Designing a nanobody against a MerR family transcriptional regulator

Target, a MerR family regulator from Bacillota (possibly a single domain): MEYTIKDVAEQFNLAPHTLRYYETEGLLPPVHRLENGRRLYNETDLARIQMICCMRATGMSVESIKHYNDLNLRGDDTLPERRQIIEGQKEVVENHLREYQNYLELLKQKLQHYDSLIAEKQPQP

Starting nanobody: EVQLVESGGGLVQAGGSLRLSCAASGFTVGLSRMTWYRQAPGKEREWVAAINIDGTKTYADSVKGRFTISRDNSKNTVYLQMNSLKPEDTAVYYCNVLVPDLDGWSSSYWGQGTQVTVSS

Co-folded model of the target and the binder:
């Protein structure tokens, strides 16, 4: 099963230039090219793009993802370093979760206030 | 140990609706990218719809506005609601998952497929 850059971009909700950028920056290994120069992605490439998208969604920079991928290619000797990178990113995500929890609490307080105002304007049975 | 079981296919008249289900085991649906593909006789398999980990949903142009992908994490199941079906939607529909491995690579798994036939 093979896909064009347009197919992959649509499936992952990415711009085609983003996929080319990932290849140029070394996040994605060189993708197979047809004789006419067009890129042809296989299922292994899609799996790699999936992981890049996951790491980007947690807030990792392109440089950090490249570093992580380079360590991964070196094998088991880099396990402690890879763990440290993931642990650091876990802390970043935990901080963002706490921020959104605080925002949610603010909204709950505003809703309680509006509920009180509405109740003041309505007849009681 | 990863398994995908599609169901809900069948014969339907043009303009009708079907809901496909993909029951998953051996991984968590909410932590994976789930994709529906289809393959008509004599054609190559094509993607239809995907739902990413962050909940973003994408669709092939041929199905936009007619098909809806969704997931139910409590049932570990992905759905494809197919409305306004056309004869050209006739195909075997496959569920696919890209499961993240612990070392940052992903593995691809496929279901057996469910037949959808749309009669004119």

The site was mostly helical. In the starting design, binder R33, W47 and T58 gathered around target Q11, while binder Y37 and R45 met the target's N-terminus. From CDR3, L98 lay against target L46, A47 and Q50, and W105 against target R48. Both chains are numbered sequentially, without an antibody numbering scheme.

Every structure and every effect on binding described here was predicted by computer, not measured. Mutations are always in the binder, and each mutant was built on and compared with the best design so far, the incumbent.

1. R33->H was favored by the calculation and became the incumbent. In CDR1, arginine had hydrogen-bonded to target Q11, including its backbone, and rested against target F12 and Q50. Histidine gave up the backbone bond but kept the rest, while binder L98 gained contact with target F12. This patch apparently did not need a long, charged side chain.

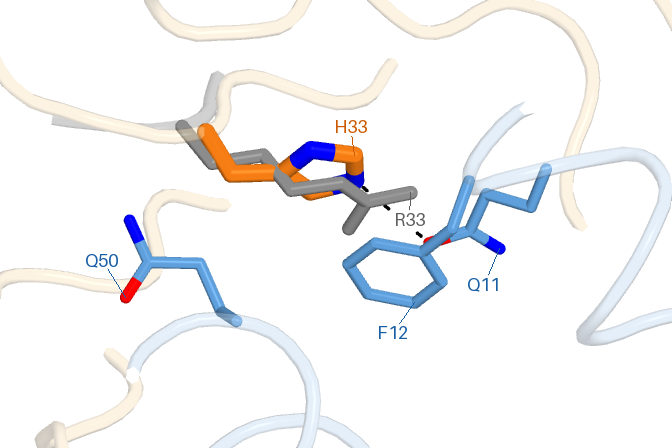
R33->H beside target Q11, F12 and Q50, with the old side chain gray, the new one orange and target residues blue. These views use one predicted model apiece and draw its polar contacts as dashes; the text goes by what most predictions agree on, which may be fewer bonds.

2. T56->D with L98->A was strongly disfavored, and the incumbent stayed. In CDR2, aspartate turned a packing contact with target N13 into a hydrogen bond. Alanine made a backbone hydrogen bond to target Q50 but fell short of target F12 and L46, and binder H33 lost its bond to target Q11. Lost nonpolar contact may have outweighed the polar gains, though neither mutation was tested alone.

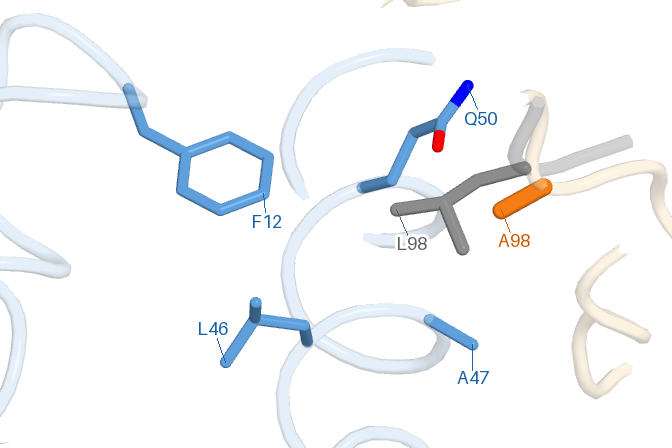
L98->A with target F12, L46, A47 and Q50.

3. The calculation disfavored N52->I with L98->V, so neither was kept. Position 52, in CDR2, only grazed target Q11, F12 and N13 before and after. Valine, like alanine, bonded through its backbone to target Q50 and missed target F12 and L46. The repeated loss suggested that leucine's reach mattered.

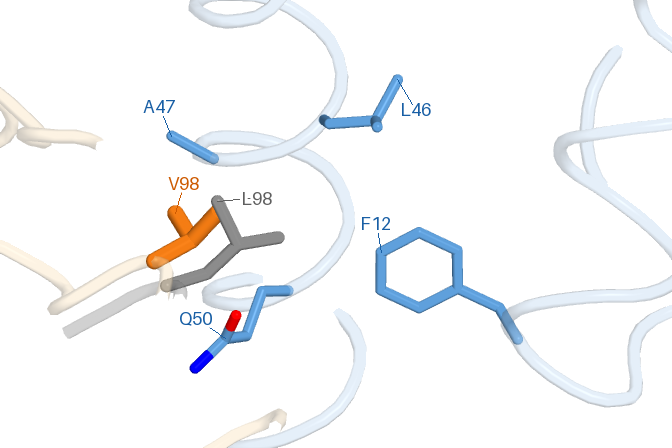
L98->V with target F12, L46, A47 and Q50.

4. T58->V together with W105->L was disfavored and set aside. Valine resembles threonine without the hydroxyl, and it kept contact with target Q11 but lost the hydrogen bond to that residue's backbone. Tryptophan had covered target R48, M51 and I52, whereas leucine merely brushed target M51 and N72. Either loss could have been responsible.

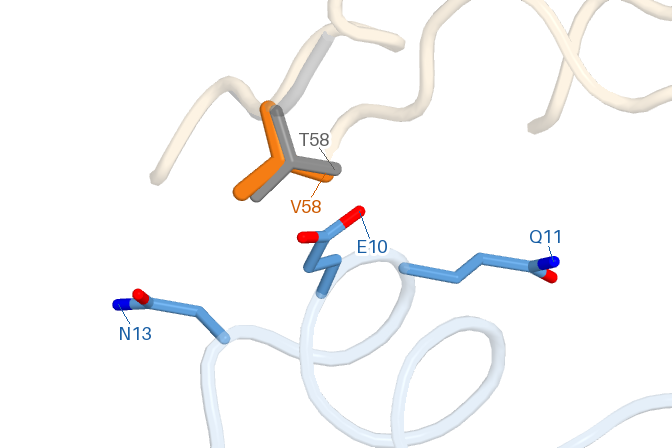
T58->V near target E10, Q11 and N13.

5. H33->M with N52->L was favored, giving a new incumbent. Methionine traded histidine's hydrogen bond for packing against target Q11, still touching target F12 and Q50. Leucine settled against target F12, which asparagine had hardly reached, and binder Y37 switched its hydrogen bond from target Y3 to Q11. The pair plausibly gave the aromatic ring of target F12 better nonpolar cover.

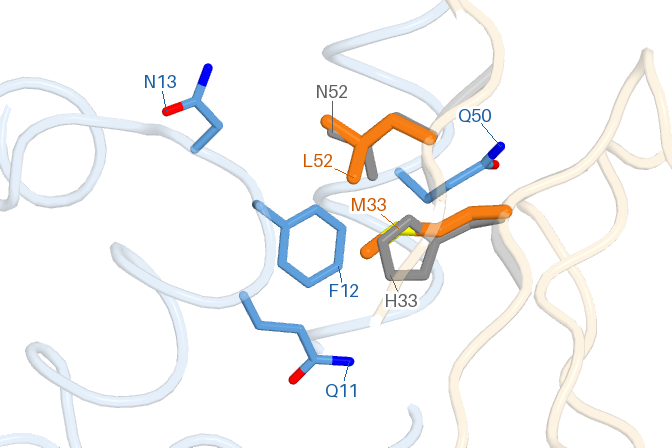
H33->M and N52->L with target Q11, F12, N13 and Q50.

6. S108->G left the calculation essentially indifferent and was not adopted. This CDR3 serine had only skimmed target E43, and glycine made no lasting contact, so there was probably little to lose.

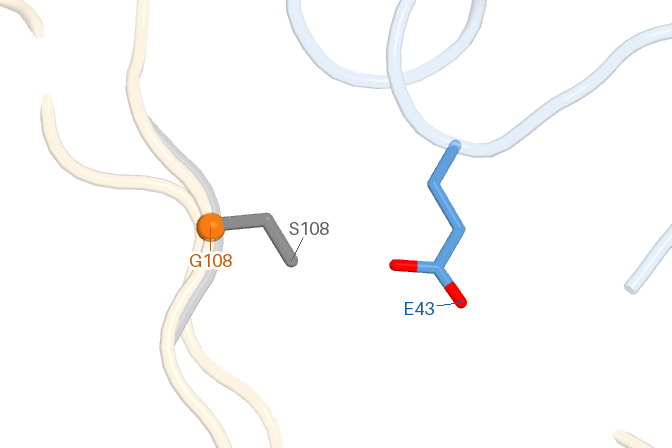
S108->G near target E43.

7. M33->I with S106->D was heavily disfavored and discarded. The mutant could not be placed reliably on the target, so its contacts were unknown. Methionine had lain against target Q11, F12 and Q50, and the CDR3 serine had touched target A47 and hydrogen-bonded to target Q50. A branched residue at 33 or a charge at 106 might have fitted poorly.

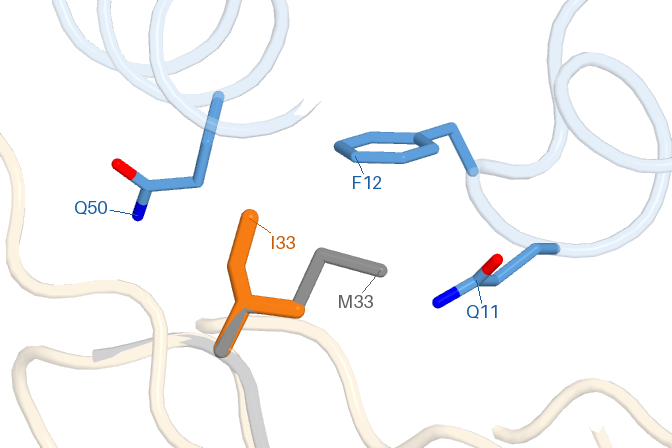
M33->I with target Q11, F12 and Q50, the mutant superimposed on the incumbent's pose.

8. The calculation strongly disfavored T58->L with S108->T, and the incumbent stood. Again no trustworthy binding arrangement emerged. Leucine, like valine earlier, lacked a hydroxyl to bond with the backbone of target Q11. Since position 108 had been marginal beside target E43, position 58 was the likelier cause, though this was unproven.

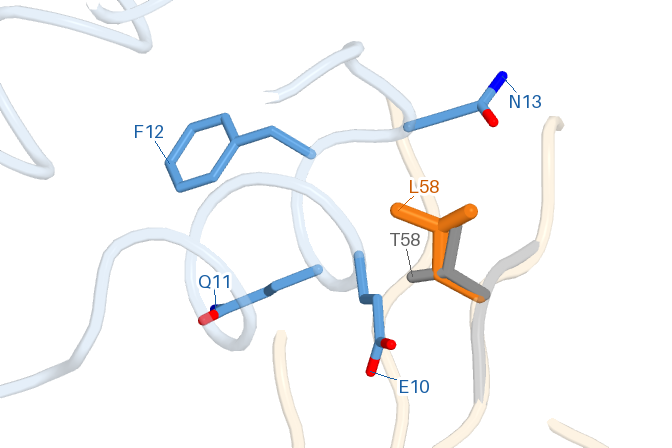
T58->L with target E10, Q11, F12 and N13, the mutant overlaid on the incumbent's pose.

9. L52->M with G104->Y was neither favored nor disfavored, and was not carried forward. Methionine touched target F12 as leucine had. In CDR3, tyrosine reached target N69, N72 and L73, where glycine had offered almost nothing. The added contact brought no evident net benefit.

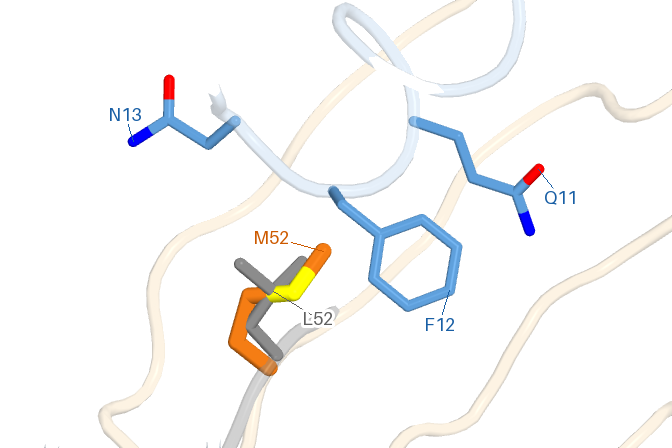
L52->M beside target Q11, F12 and N13.

10. S32->I with L98->K was disfavored, leaving the incumbent in place. Position 32, in CDR1, stayed at the fringe of target Q50. Lysine formed a salt bridge with target E43 and retained target L46, A47 and Q50, but lost target F12. Binder T35 also lost its bond to target Q11. Every replacement of L98 had given up target F12, suggesting a contact that even a salt bridge did not repay.

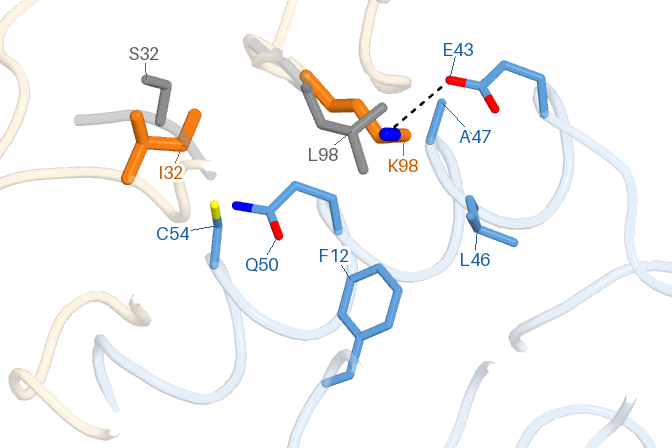
L98->K and S32->I with target F12, E43, L46, A47, Q50 and C54.

11. K57->L, L102->F, W105->P and S108->N were jointly favored, and all entered the incumbent. Position 57, in CDR2, remained off the interface. In CDR3, phenylalanine reached target M51, M55 and I86, a hydrophobic patch that leucine had not engaged. Proline covered less than tryptophan, touching target A47 and R48, while asparagine hydrogen-bonded to target E43. Binder P100 also came against target M51 and C54. The loop seemed to have found a better seat, but no single mutation could be credited.

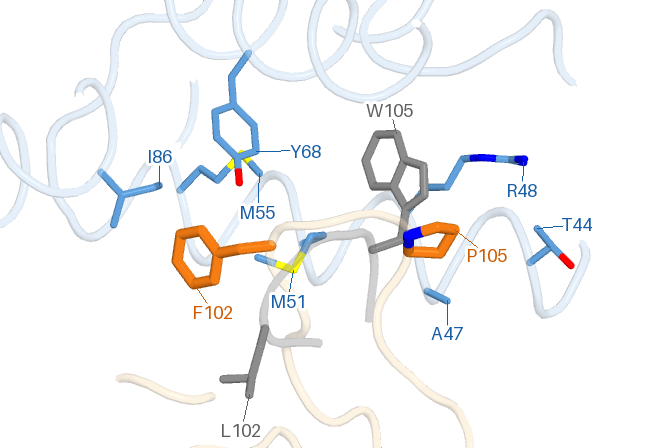
W105->P and L102->F with target T44, A47, R48, M51, M55, Y68 and I86.

12. I53->L, F102->I, D103->P and G104->A were strongly disfavored as a set, and none was retained. Position 53, in CDR2, still touched target C54, and position 104 remained peripheral. Isoleucine at 102, however, lost the hydrophobic patch. Proline at 103 leaned on target Y68 but gave up aspartate's salt bridge to target R82 and hydrogen bonds to target Y68 and N72. These losses at the loop tip were the likeliest explanation.

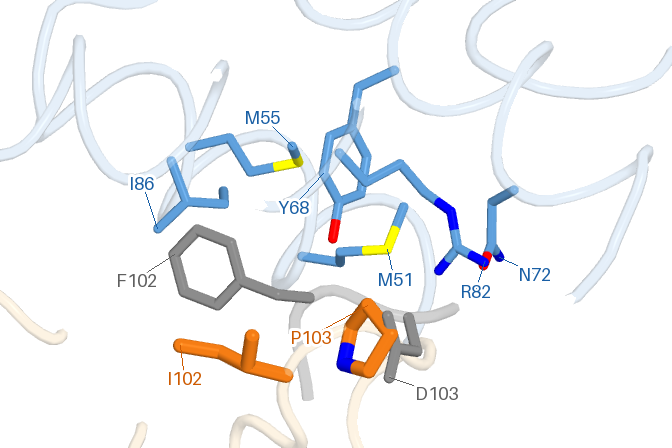
F102->I and D103->P with target M51, M55, Y68, N72, R82 and I86.

13. D103->G with S106->L was sharply disfavored and dropped. The complex could not be modelled with confidence. Glycine removed the charge that had paired with target R82, and leucine added bulk where serine had sat backbone to backbone with target A47. Either might have unseated CDR3.

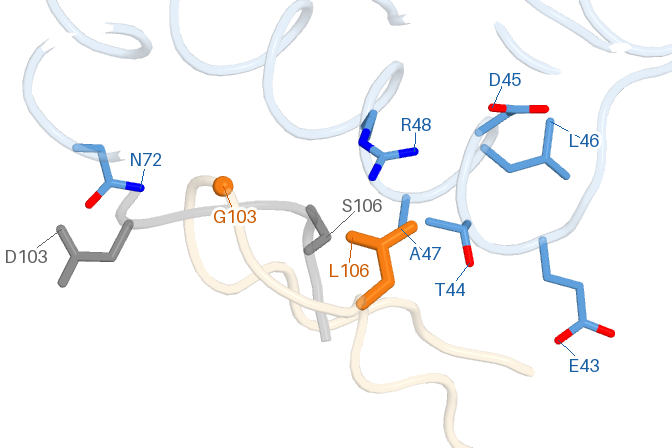
S106->L and D103->G with target E43 through R48 and N72, the mutant superimposed on the incumbent's pose.

14. The calculation favored S32->G with V99->I, and this mutant took over as incumbent. Neither the CDR1 nor the CDR3 position held a stable target contact before or after. Elsewhere, binder W47 gained target D7, and binder D103 lost its backbone bond to target N72. The contacts did not explain the result, though a change in loop shape was possible.

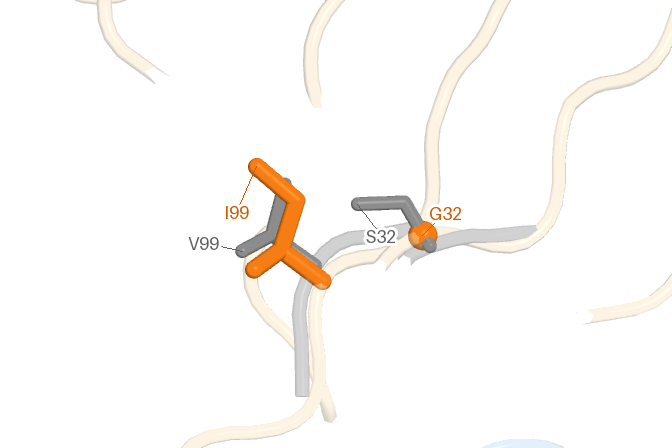
S32->G and V99->I, with no target residue near enough to be drawn.

15. S106->F was disfavored, and the serine was kept. It had hydrogen-bonded to target Q50 and to the backbones of target A47 and M51. Phenylalanine replaced these bonds with packing against target A47, R48 and M51, and neighboring binder P105 lost its hold on target A47 and R48. This single mutation suggested that a small hydrogen-bonding residue fitted best, consistent with the mutants carrying aspartate or leucine there.

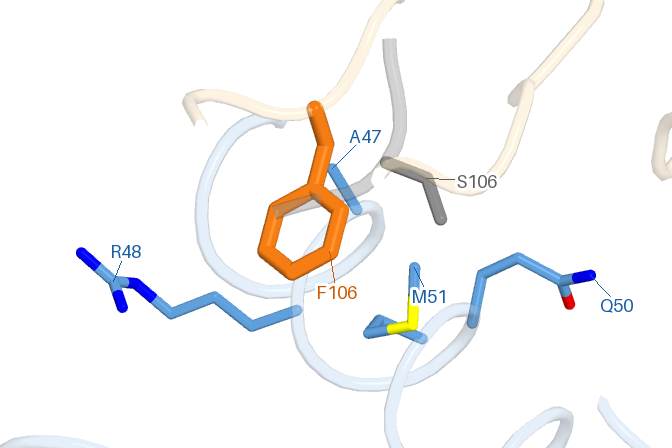
S106->F with target A47, R48, Q50 and M51.

The best design overall was mutant 14, which the calculation strongly favored over the start, with a confidently predicted interface. It carried S32->G, R33->M, N52->L, K57->L, V99->I, L102->F, W105->P and S108->N.

Final nanobody: EVQLVESGGGLVQAGGSLRLSCAASGFTVGLGMMTWYRQAPGKEREWVAAILIDGTLTYADSVKGRFTISRDNSKNTVYLQMNSLKPEDTAVYYCNVLIPDFDGPSSNYWGQGTQVTVSS

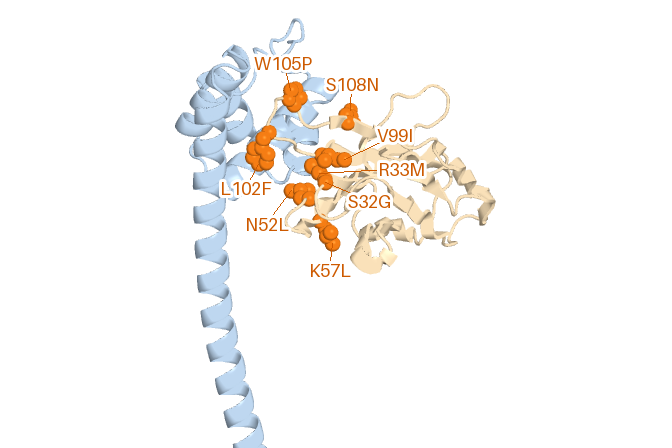
The final complex, with the target pale blue, the binder pale orange and side chains that differ from the start as orange spheres.

Taken together, the predictions favored nonpolar cover for target F12 and Q50, supplied by binder M33 and L98, and hydrogen-bonding partners for target Q11, supplied by binder T35, Y37 and T58. In CDR3 they favored an aromatic residue at 102 against target M51, C54, M55, Y68 and I86, an acidic residue at 103 opposite target R82, and a small polar serine at 106 beside target A47 and Q50. Binder P105 and N108 belonged to the favored design, though their separate contributions were unknown.

The predictions argued against shortening or charging binder position 98, removing the hydroxyl at 58, replacing the ring at 102 or the acid at 103, and adding bulk or charge at 106. Except for phenylalanine at 106, these cautions came from combined mutations and remained inferences.